# Side-chain replacements in a nanobody against SepF

The starting design is a nanobody that sits against a helix and the following loop and strand of SepF, a cell division protein from Exiguobacterium. All structures and outcomes here are a model's predictions, unverified by experiment.

Target: MRQSNIAPLHATKKTKSQVILSEPRVFNEAQEIGEHLRQNRAVIVNMQRMSKDQSRQMINFLSGVVFALDGTITTISQNTLLCVPNNVELAGSISNLLGEDDINHKGW

Starting design: QLQLVESGGGLVQAGGSLRLSCTASGSTLLMGWFRQGPGKEREFVAYIATYNGKPYYADSVKGRFTISRDNAKNTLYLQMNSLKSEDTAVYYCAASDIEELLKKVWGKGTRVTVSS

Modelled complex:
Amino acid sequence: MRQSNIAPLHATKKTKSQVILSEPRVFNEAQEIGEHLRQNRAVIVNMQRMSKDQSRQMINFLSGVVFALDGTITTISQNTLLCVPNNVELAGSISNLLGEDDINHKGW
Amino acid sequence: QLQLVESGGGLVQAGGSLRLSCTASGSTLLMGWFRQGPGKEREFVAYIATYNGKPYYADSVKGRFTISRDNAKNTLYLQMNSLKSEDTAVYYCAASDIEELLKKVWGKGTRVTVSS
């Protein structure tokens, strides 16, 4: 495990934070997205090119990764997720898109 | 409202075993365990995805802890073997609700103390 530094961002080191944009076509791309999260990068995932079944697999996988990392996953538009690791706080209010019909499928 | 109730904590000697249980009041997408040792931040221990039953563990507990779930009882288990003093912590059950995917629901915790 590479340990670049764990000190709080406001305390010791000025390192650019990264937000990764991903537009996967198939679920096999999920591992790369998960690795960004494990390395404390936020990821925006646009699933427009994925089938419904593969989108559900992607959501399930990313939810598990975010759960383990104690991060946050939320919708920011139809078929688009924001996944953040636990070193990123979200500020402001976002409409509850996840609780409507955008991502919520019967039979999760 | 999803609710989680943990049990099974206690005092045990190093090298011993304990089994924790967590009963959920409703459907979950993910269930898992976190722990918080004295003076430490809460850390992940293990989770199991309800939809496929696949477990995932923190490196510090692989090979010693086993997570499992009894779907008929809606109960999550953590079998903890070869316990070490470093495993002393309050263990929290956590779950991701189907309707509140973005938020974990937490139990109140059960204390595990491993004596030397």
């Amino acid at each position: 495990m590479r340990q670049s530094n764990i000190a709080p961002l406001h305390a010791t080191k000025k390192t650019k934070s990264q937000v990764i944009l991903s537009e996967p076509r198939v679920f096999n791309e999920a591992q790369e997205i998960g690795e960004h999260l494990r390395q404390n990068r936020a990821v925006i995932v646009n699933m427009q090119r994925m089938s419904k079944d593969q989108s559900r697999q992607m959501i399930n996988f990313l939810s598990g990764v975010v759960f383990a990392l104690d991060g946050t996953i939320t919708t920011i538009s139809q078929n688009t997720l924001l996944c953040v690791p636990n070193n990123v706080e979200l500020a402001g209010s976002i409409s509850n898109l996840l609780g409507e019909d955008d991502i919520n499928h019967k039979g999760w | 409202q999803l609710q989680l109730v943990e049990s099974g904590g206690g005092l045990v000697q190093a090298g011993g075993s304990l089994r924790l249980s967590c009963t959920a009041s409703g459907s979950t997408l993910l269930m898992g365990w976190f722990r918080q040792g004295p003076g430490k931040e809460r850390e992940f221990v293990a989770y199991i995805a309800t939809y496929n039953g696949k477990p995932y563990y923190a490196d510090s507990v692989k090979g010693r802890f086993t997570i499992s779930r009894d779907n008929a009882k809606n109960t999550l288990y953590l079998q903890m073997n070869s316990l070490k003093s470093e495993d002393t912590a309050v263990y929290y059950c956590a779950a991701s609700d189907i309707e509140e995917l973005l938020k974990k629901v937490w139990g109140k915790g059960t204390r595990v103390t491993v004596s030397s």

Binder Leu30, Phe34, Tyr47, Ala94 and Lys104 surround target Phe67, while binder Arg42 and Lys104 form salt bridges with target Asp70. Numbering is sequential along each chain, with no antibody scheme. Replacements are always in the binder and are made on the working design, the best so far.

## Design 1: L29M, Y56D, A94M

Problem: Leu29 grazes target Asn60 and Ser63, Tyr56 grazes target Arg38, and Ala94 rests on target Phe67. Is predicted binding better with these replacements?

Solution: No, far worse, with no reliable placement on SepF. Methionine may be too large at 94, though the three effects cannot be separated.

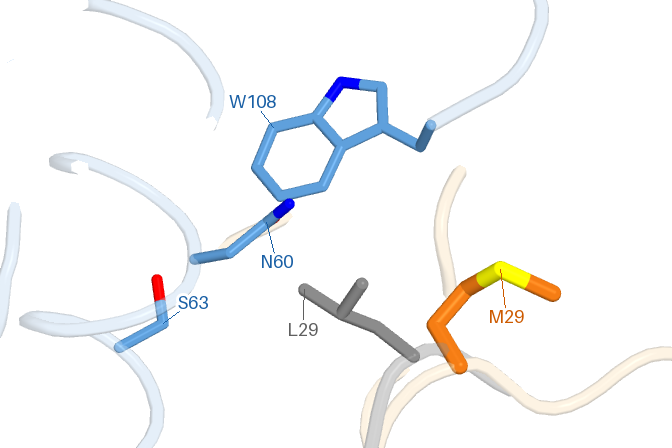
L29M on the earlier pose, with the old side chain gray, the new one orange, and target Asn60, Ser63 and Trp108 blue. The close-ups each come from a single predicted structure, whose polar contacts are dashed; some don't hold up in repeat predictions, and the text doesn't count them.

## Design 2: A95W, K104R

Problem: Ala95 brushes target Phe67. Lys104 lies against that residue, hydrogen-bonds to its backbone and pairs with target Asp70. Estimate whether the replacements improve, impair or maintain binding.

Solution: They likely impair it severely. No dependable pose emerges, perhaps because tryptophan distorts the base of the binder's loop.

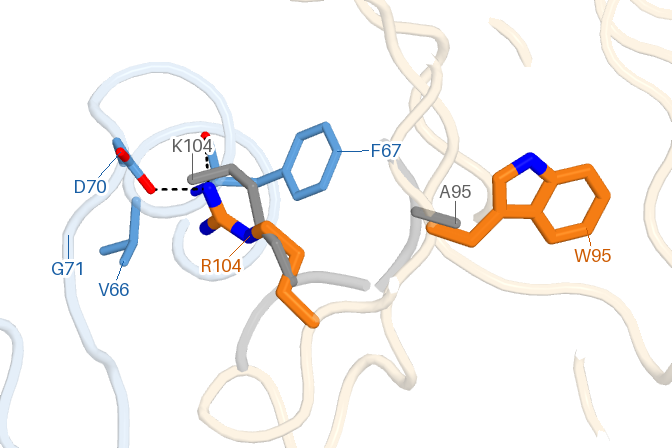
K104R and A95W near target Phe67, Asp70 and Gly71.

## Design 3: A95P, L101V, L102D

Problem: Ala95 skims target Phe67, Leu101 skims target Ile59 and Ser63, and Leu102 nestles against target Ile73, Thr74 and Leu98. Would binding suffer?

Solution: Yes, predicted binding suffers greatly, and the pose is uncertain. Aspartate may put charge on a hydrophobic patch, and proline may strain the backbone.

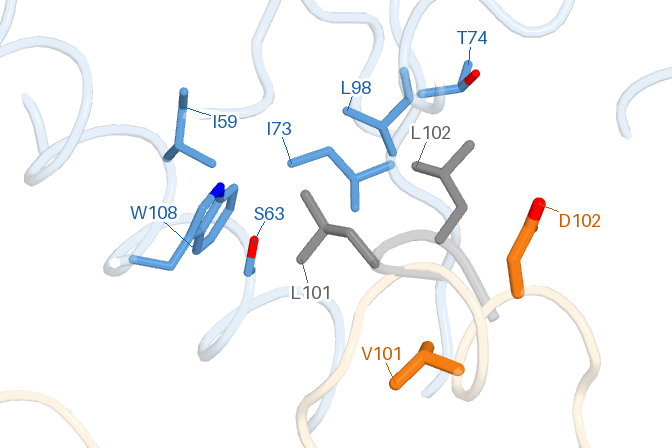
L101V and L102D on the earlier pose, near target Ile59, Ile73 and Leu98.

## Design 4: L30I, A49Q

Problem: Leu30 covers target Ser63, Gly64 and Phe67, while Ala49 has no lasting contact. Does the nanobody bind better with this pair?

Solution: Yes, it is predicted to, and this becomes the working design. Gln49 hydrogen-bonds to the backbone of target Asn60, so its longer, polar side chain may help. In the shifted pose, Ile30 keeps target Ser63 and Phe67, while binder Phe34 leaves target Asp70.

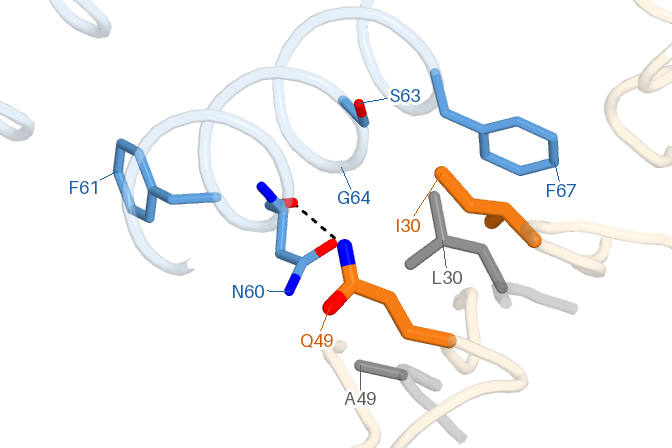
L30I and A49Q near target Asn60, Ser63 and Phe67.

## Design 5: M31L, E100H, L102W

Problem: Met31 grazes target Phe67, Leu102 now only grazes target Ile73, and Glu100 has no steady partner. Is binding improved, impaired or maintained?

Solution: Likely maintained, so design 4 stays. The pose moves, Trp102 meets target Thr74, and binder Phe34 regains target Asp70, without evident benefit.

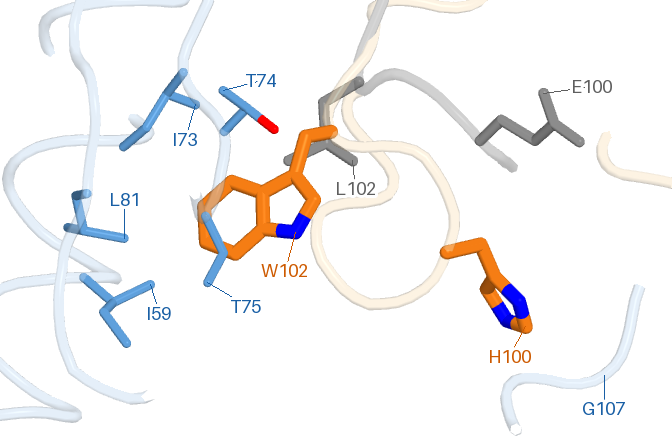
L102W and E100H near target Ile73, Thr74 and Thr75.

## Design 6: I30L, Q49D, E99D

Problem: Ile30 rests on target Ser63 and Phe67, Gln49 bonds to target Asn60, and Glu99 has no stable contact. If all three are replaced, does binding suffer?

Solution: Yes, modelled binding suffers. The pose shifts, with Leu30 keeping both partners and neither aspartate engaging SepF. Asp49 cannot donate glutamine's hydrogen bond, which may contribute.

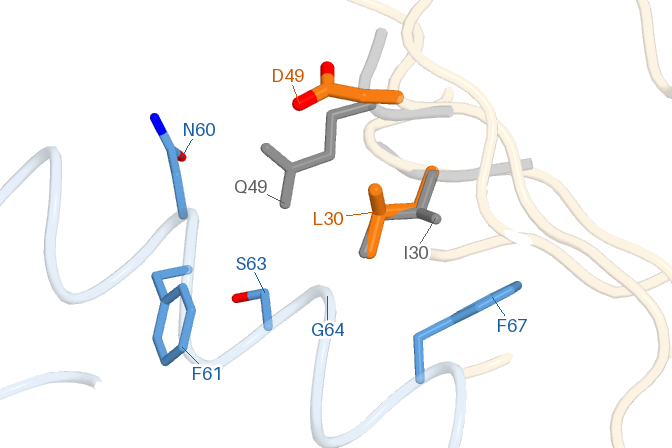
I30L and Q49D near target Asn60, Ser63 and Phe67.

## Design 7: G32S, Y47L

Problem: Gly32 brushes target Phe67, and Tyr47 spans target Gly64, Phe67 and Ala68. Is binding better with these replacements?

Solution: No, it is predicted to be far worse, with no trustworthy pose. Serine may crowd target Phe67, and leucine may cover the helix less well than a ring.

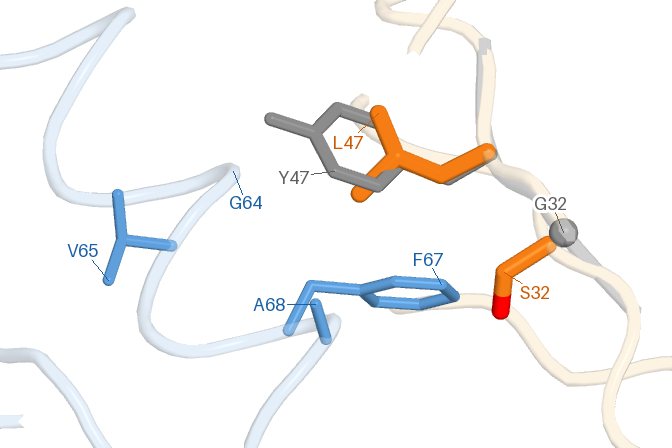
Y47L and G32S on the earlier pose, near target Gly64, Phe67 and Ala68.

## Design 8: Q49A, Y51F, K104R

Problem: Gln49 and Tyr51 hydrogen-bond to target Asn60, while Lys104 holds target Phe67 and Asp70. Estimate the effect on binding.

Solution: It is likely impaired. The pose shifts, but Arg104 keeps lysine's contacts and Phe51 still leans on target Asn60. The lost hydrogen bonds to that asparagine are the probable cost.

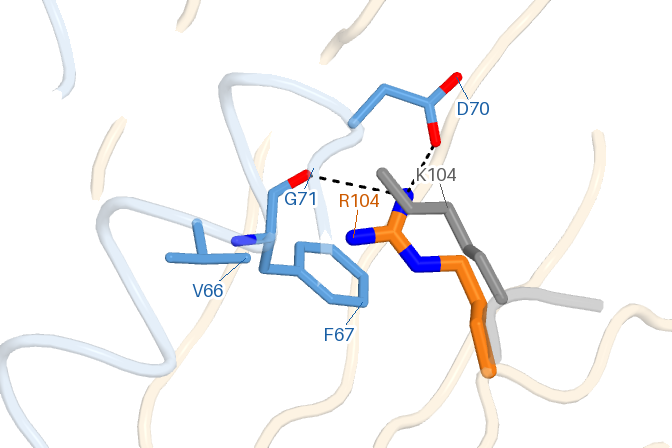
K104R near target Phe67, Asp70 and Gly71.

## Design 9: A94F, A95S

Problem: Ala94 sits against target Phe67, which Ala95 only skims. Would replacing both hurt binding?

Solution: Yes, predicted binding falls sharply, and no clear pose remains. As in design 1, a large residue at 94 may take the space that target Phe67 needs.

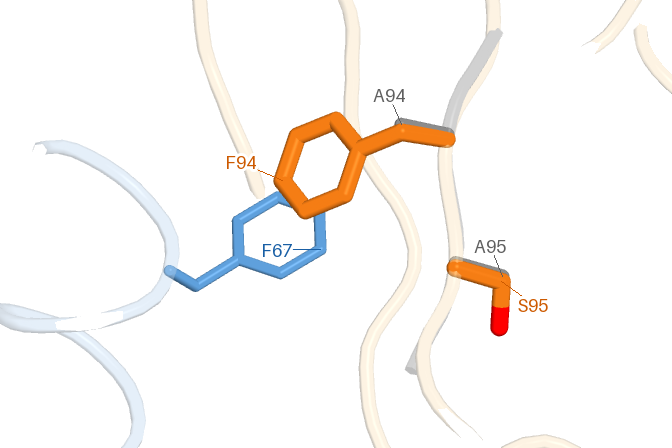
A94F and A95S on the earlier pose, beside target Phe67.

## Design 10: G32M, Y51L, E99K

Problem: Gly32 grazes target Phe67, Tyr51 rests on and bonds to target Asn60, and Glu99 lacks a steady contact. Does this design bind better?

Solution: No, far worse in the model, which cannot place it reliably. Crowding at 32, loss of the tyrosine and charge reversal at 99 could each contribute.

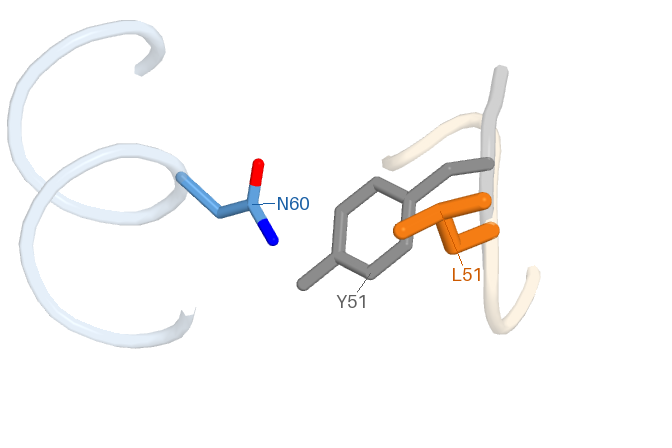
Y51L on the earlier pose, beside target Asn60.

## Design 11: I30L, Y47F, A95S

Problem: Ile30 meets target Ser63 and Phe67, Tyr47 covers target Gly64, Phe67 and Ala68, and Ala95 brushes target Phe67. Do the replacements improve, impair or maintain binding?

Solution: They likely impair it. The pose shifts, yet all three positions keep their partners and binder Phe34 gains target Asp70, so the contacts do not explain the decline.

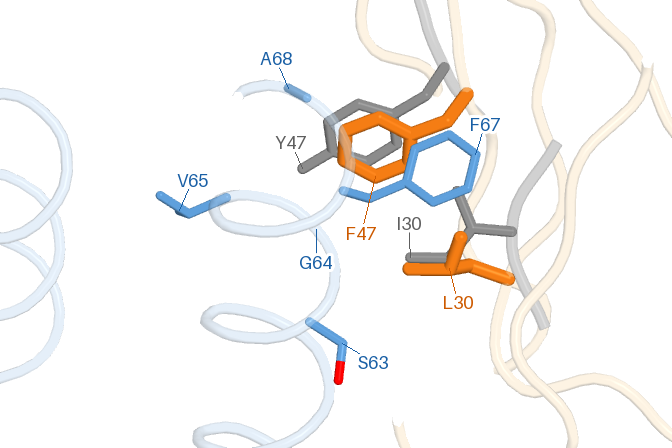
Y47F and I30L near target Ser63, Gly64, Phe67 and Ala68.

## Design 12: Q49Y, S96R, I98L

Problem: Gln49 bonds to target Asn60, Ser96 skims target Phe67, and Ile98 skims target Glu100. Would binding suffer?

Solution: Yes, a large loss is predicted, with the pose unresolved. Tyrosine or arginine may be too bulky beside the helix.

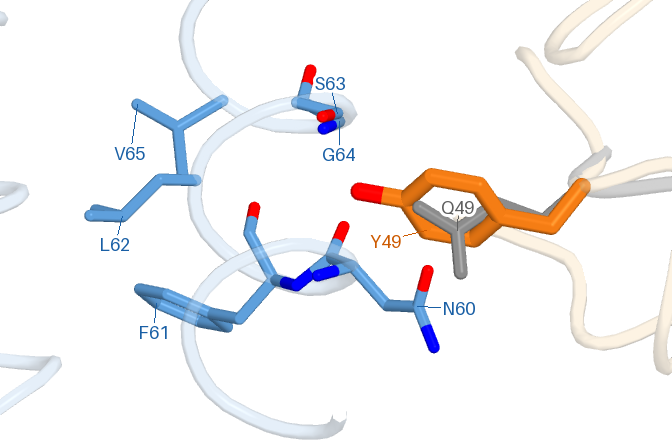
Q49Y on the earlier pose, near target Asn60, Phe61 and Gly64.

## Design 13: E99D, L101G, K104R

Problem: Glu99 and Leu101 have no lasting contacts, while Lys104 holds target Phe67 and Asp70. Is binding better with these three?

Solution: Yes, predicted binding is far better, making this the working design. Gly101 hydrogen-bonds through its backbone to target Thr74 and Thr75, Arg104's hydrogen bond moves from target Phe67 to Gly71, and Asp99 stays unengaged. In the shifted pose, binder Phe34, Phe44 and Tyr56 gain target Asp70, Phe67 and Ala68, respectively. The loop may seat better against the target strand, but no single replacement can take the credit.

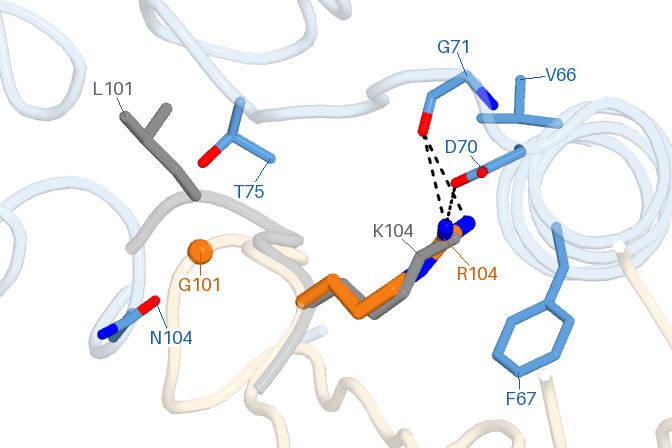
K104R and L101G, with the old binder on the new pose, near target Phe67, Asp70, Gly71 and Thr75.

## Design 14: Q49A, S96T, G101V

Problem: Gln49 bonds to target Asn60, Ser96 has no steady partner, and Gly101 bonds to target Thr74 and Thr75. Estimate how binding responds.

Solution: It is likely maintained, so design 13 stays. Ala49 loses its contact, Thr96 grazes target Phe67, and Val101 keeps only the bond to target Thr74. Neither Gln49 nor Gly101 appears essential here.

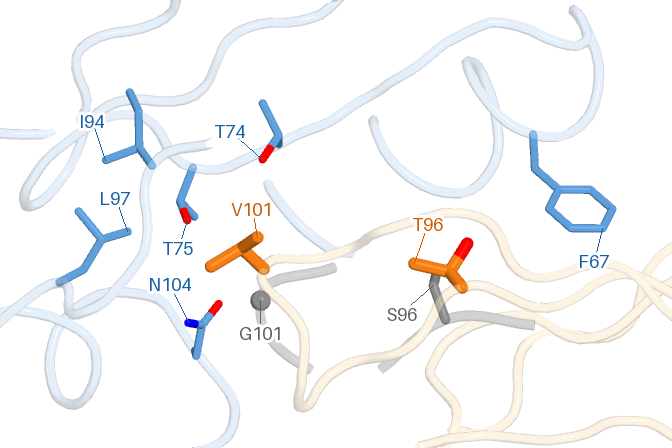
G101V and S96T near target Phe67, Thr74 and Thr75.

## Design 15: I30S, G101Y, K103N

Problem: Ile30 presses on target Phe67, Gly101 bonds to target Thr74 and Thr75, and Lys103 brushes target Ile73. Would these replacements hurt binding?

Solution: Yes, computed binding drops steeply, leaving no credible pose. Serine may strip hydrophobic cover from target Phe67, and tyrosine may not fit beside the strand.

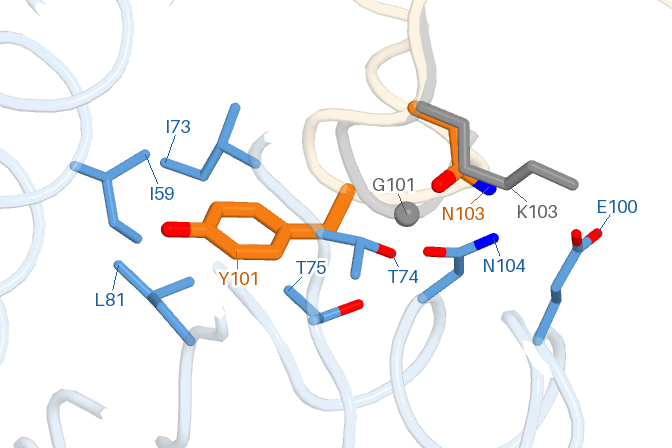
G101Y and K103N on the earlier pose, near target Ile73, Thr74 and Thr75.

## Design 16: S96I, G101L, R104K

Problem: Ser96 lacks a stable contact, Gly101 bonds to target Thr74 and Thr75, and Arg104 engages target Phe67, Asp70 and Gly71. Does this design bind better?

Solution: Yes, it is expected to, and it becomes the working design. Ile96 reaches target Phe67, and Lys104 keeps arginine's contacts. Leu101 retains the bond to target Thr74 and lies against target Asn96, to which binder Asp99 gains a backbone hydrogen bond. The added packing plausibly helps.

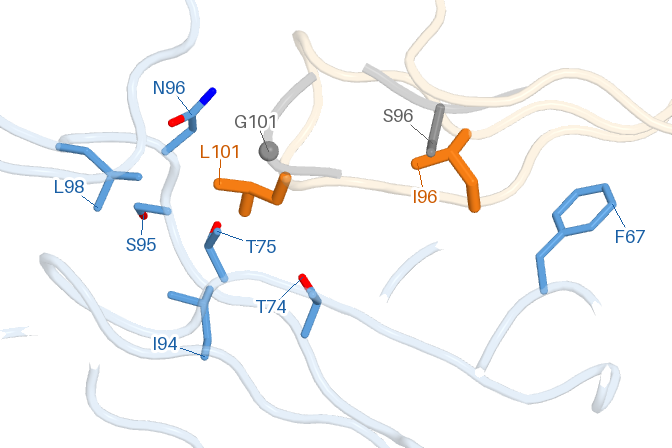
G101L and S96I near target Phe67, Thr74 and Asn96.

## Design 17: L29M, Y47S, Y51N

Problem: Leu29 rests on target Trp108, Tyr47 on target Gly64, Phe67 and Ala68, and Tyr51 on target Asn60. Is binding improved, impaired or maintained?

Solution: Likely impaired. Met29 turns to target Ile59, Ser47 keeps only target Phe67, Asn51 hardly reaches target Asn60, and binder Asp99 loses its hydrogen bond. Removing both rings probably uncovers part of the helix.

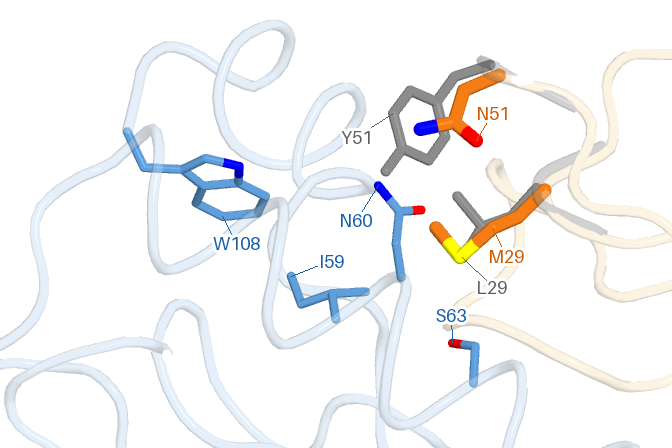
L29M and Y51N near target Ile59, Asn60 and Trp108.

## Design 18: Y56S, A95L, L102I

Problem: Tyr56 covers target Ala68, Ala95 skims target Phe67, and Leu102 fits against target Ile59, Ile73 and Thr75. Would binding suffer?

Solution: Yes, predicted binding suffers greatly. Ser56 loses contact, Leu95 still only skims target Phe67, and Ile102 meets target Ile73 and Thr74. Binder Asp99 and Leu101 lose their hold on target Asn96, suggesting a disturbed loop.

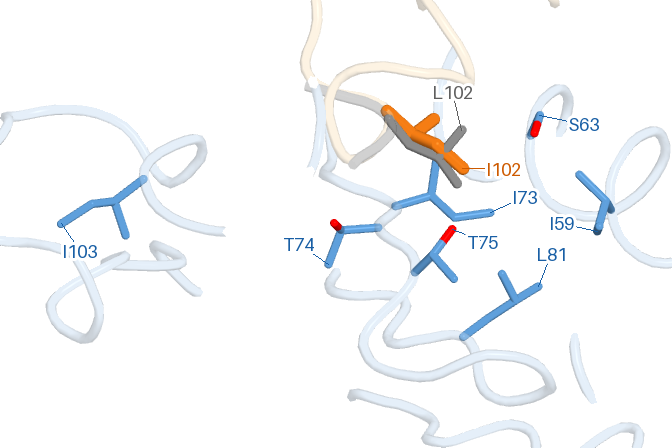
L102I near target Ile59, Ile73, Thr74 and Thr75.

## The resulting design

Design 16 is the best overall, predicted to bind far better than the start, with a confidently modelled interface. It carries L30I, A49Q, S96I and E99D.

Final design: QLQLVESGGGLVQAGGSLRLSCTASGSTLIMGWFRQGPGKEREFVAYIQTYNGKPYYADSVKGRFTISRDNAKNTLYLQMNSLKSEDTAVYYCAAIDIDELLKKVWGKGTRVTVSS

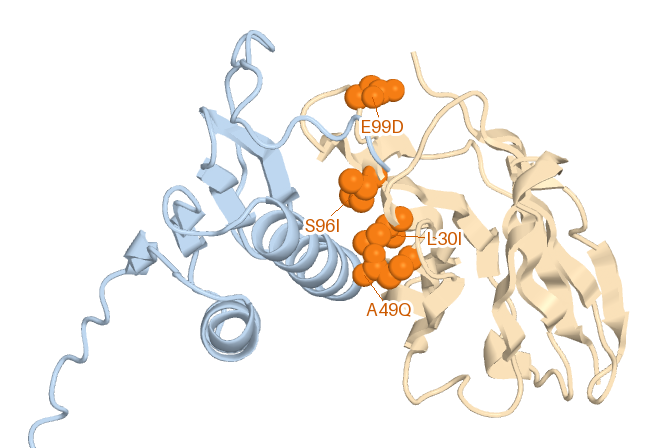
The final complex, with SepF pale blue, the binder pale orange, and side chains that differ from the start as orange spheres.

## What SepF wants from a binder

The predictions favor a hydrophobic enclosure for target Phe67, built from binder Ile30, Phe34, Phe44, Tyr47, Ala94 and Ile96. Beside it, binder Arg42 and a lysine or arginine at 104 pair with target Asp70. Binder Tyr51 and Tyr56 cover target Asn60 and Ala68, and a hydrogen-bond donor at binder position 49 seems useful in some poses.

Along the target strand, the predictions favor a backbone hydrogen bond from binder position 101, which glycine, valine and leucine can all supply, and hydrophobic packing from binder Leu102. They argue against enlarging binder Gly32, Ala94 or Ala95, putting charge at 102, or placing serine at 30, 47 or 56, though each warning rests on replacements made in combination.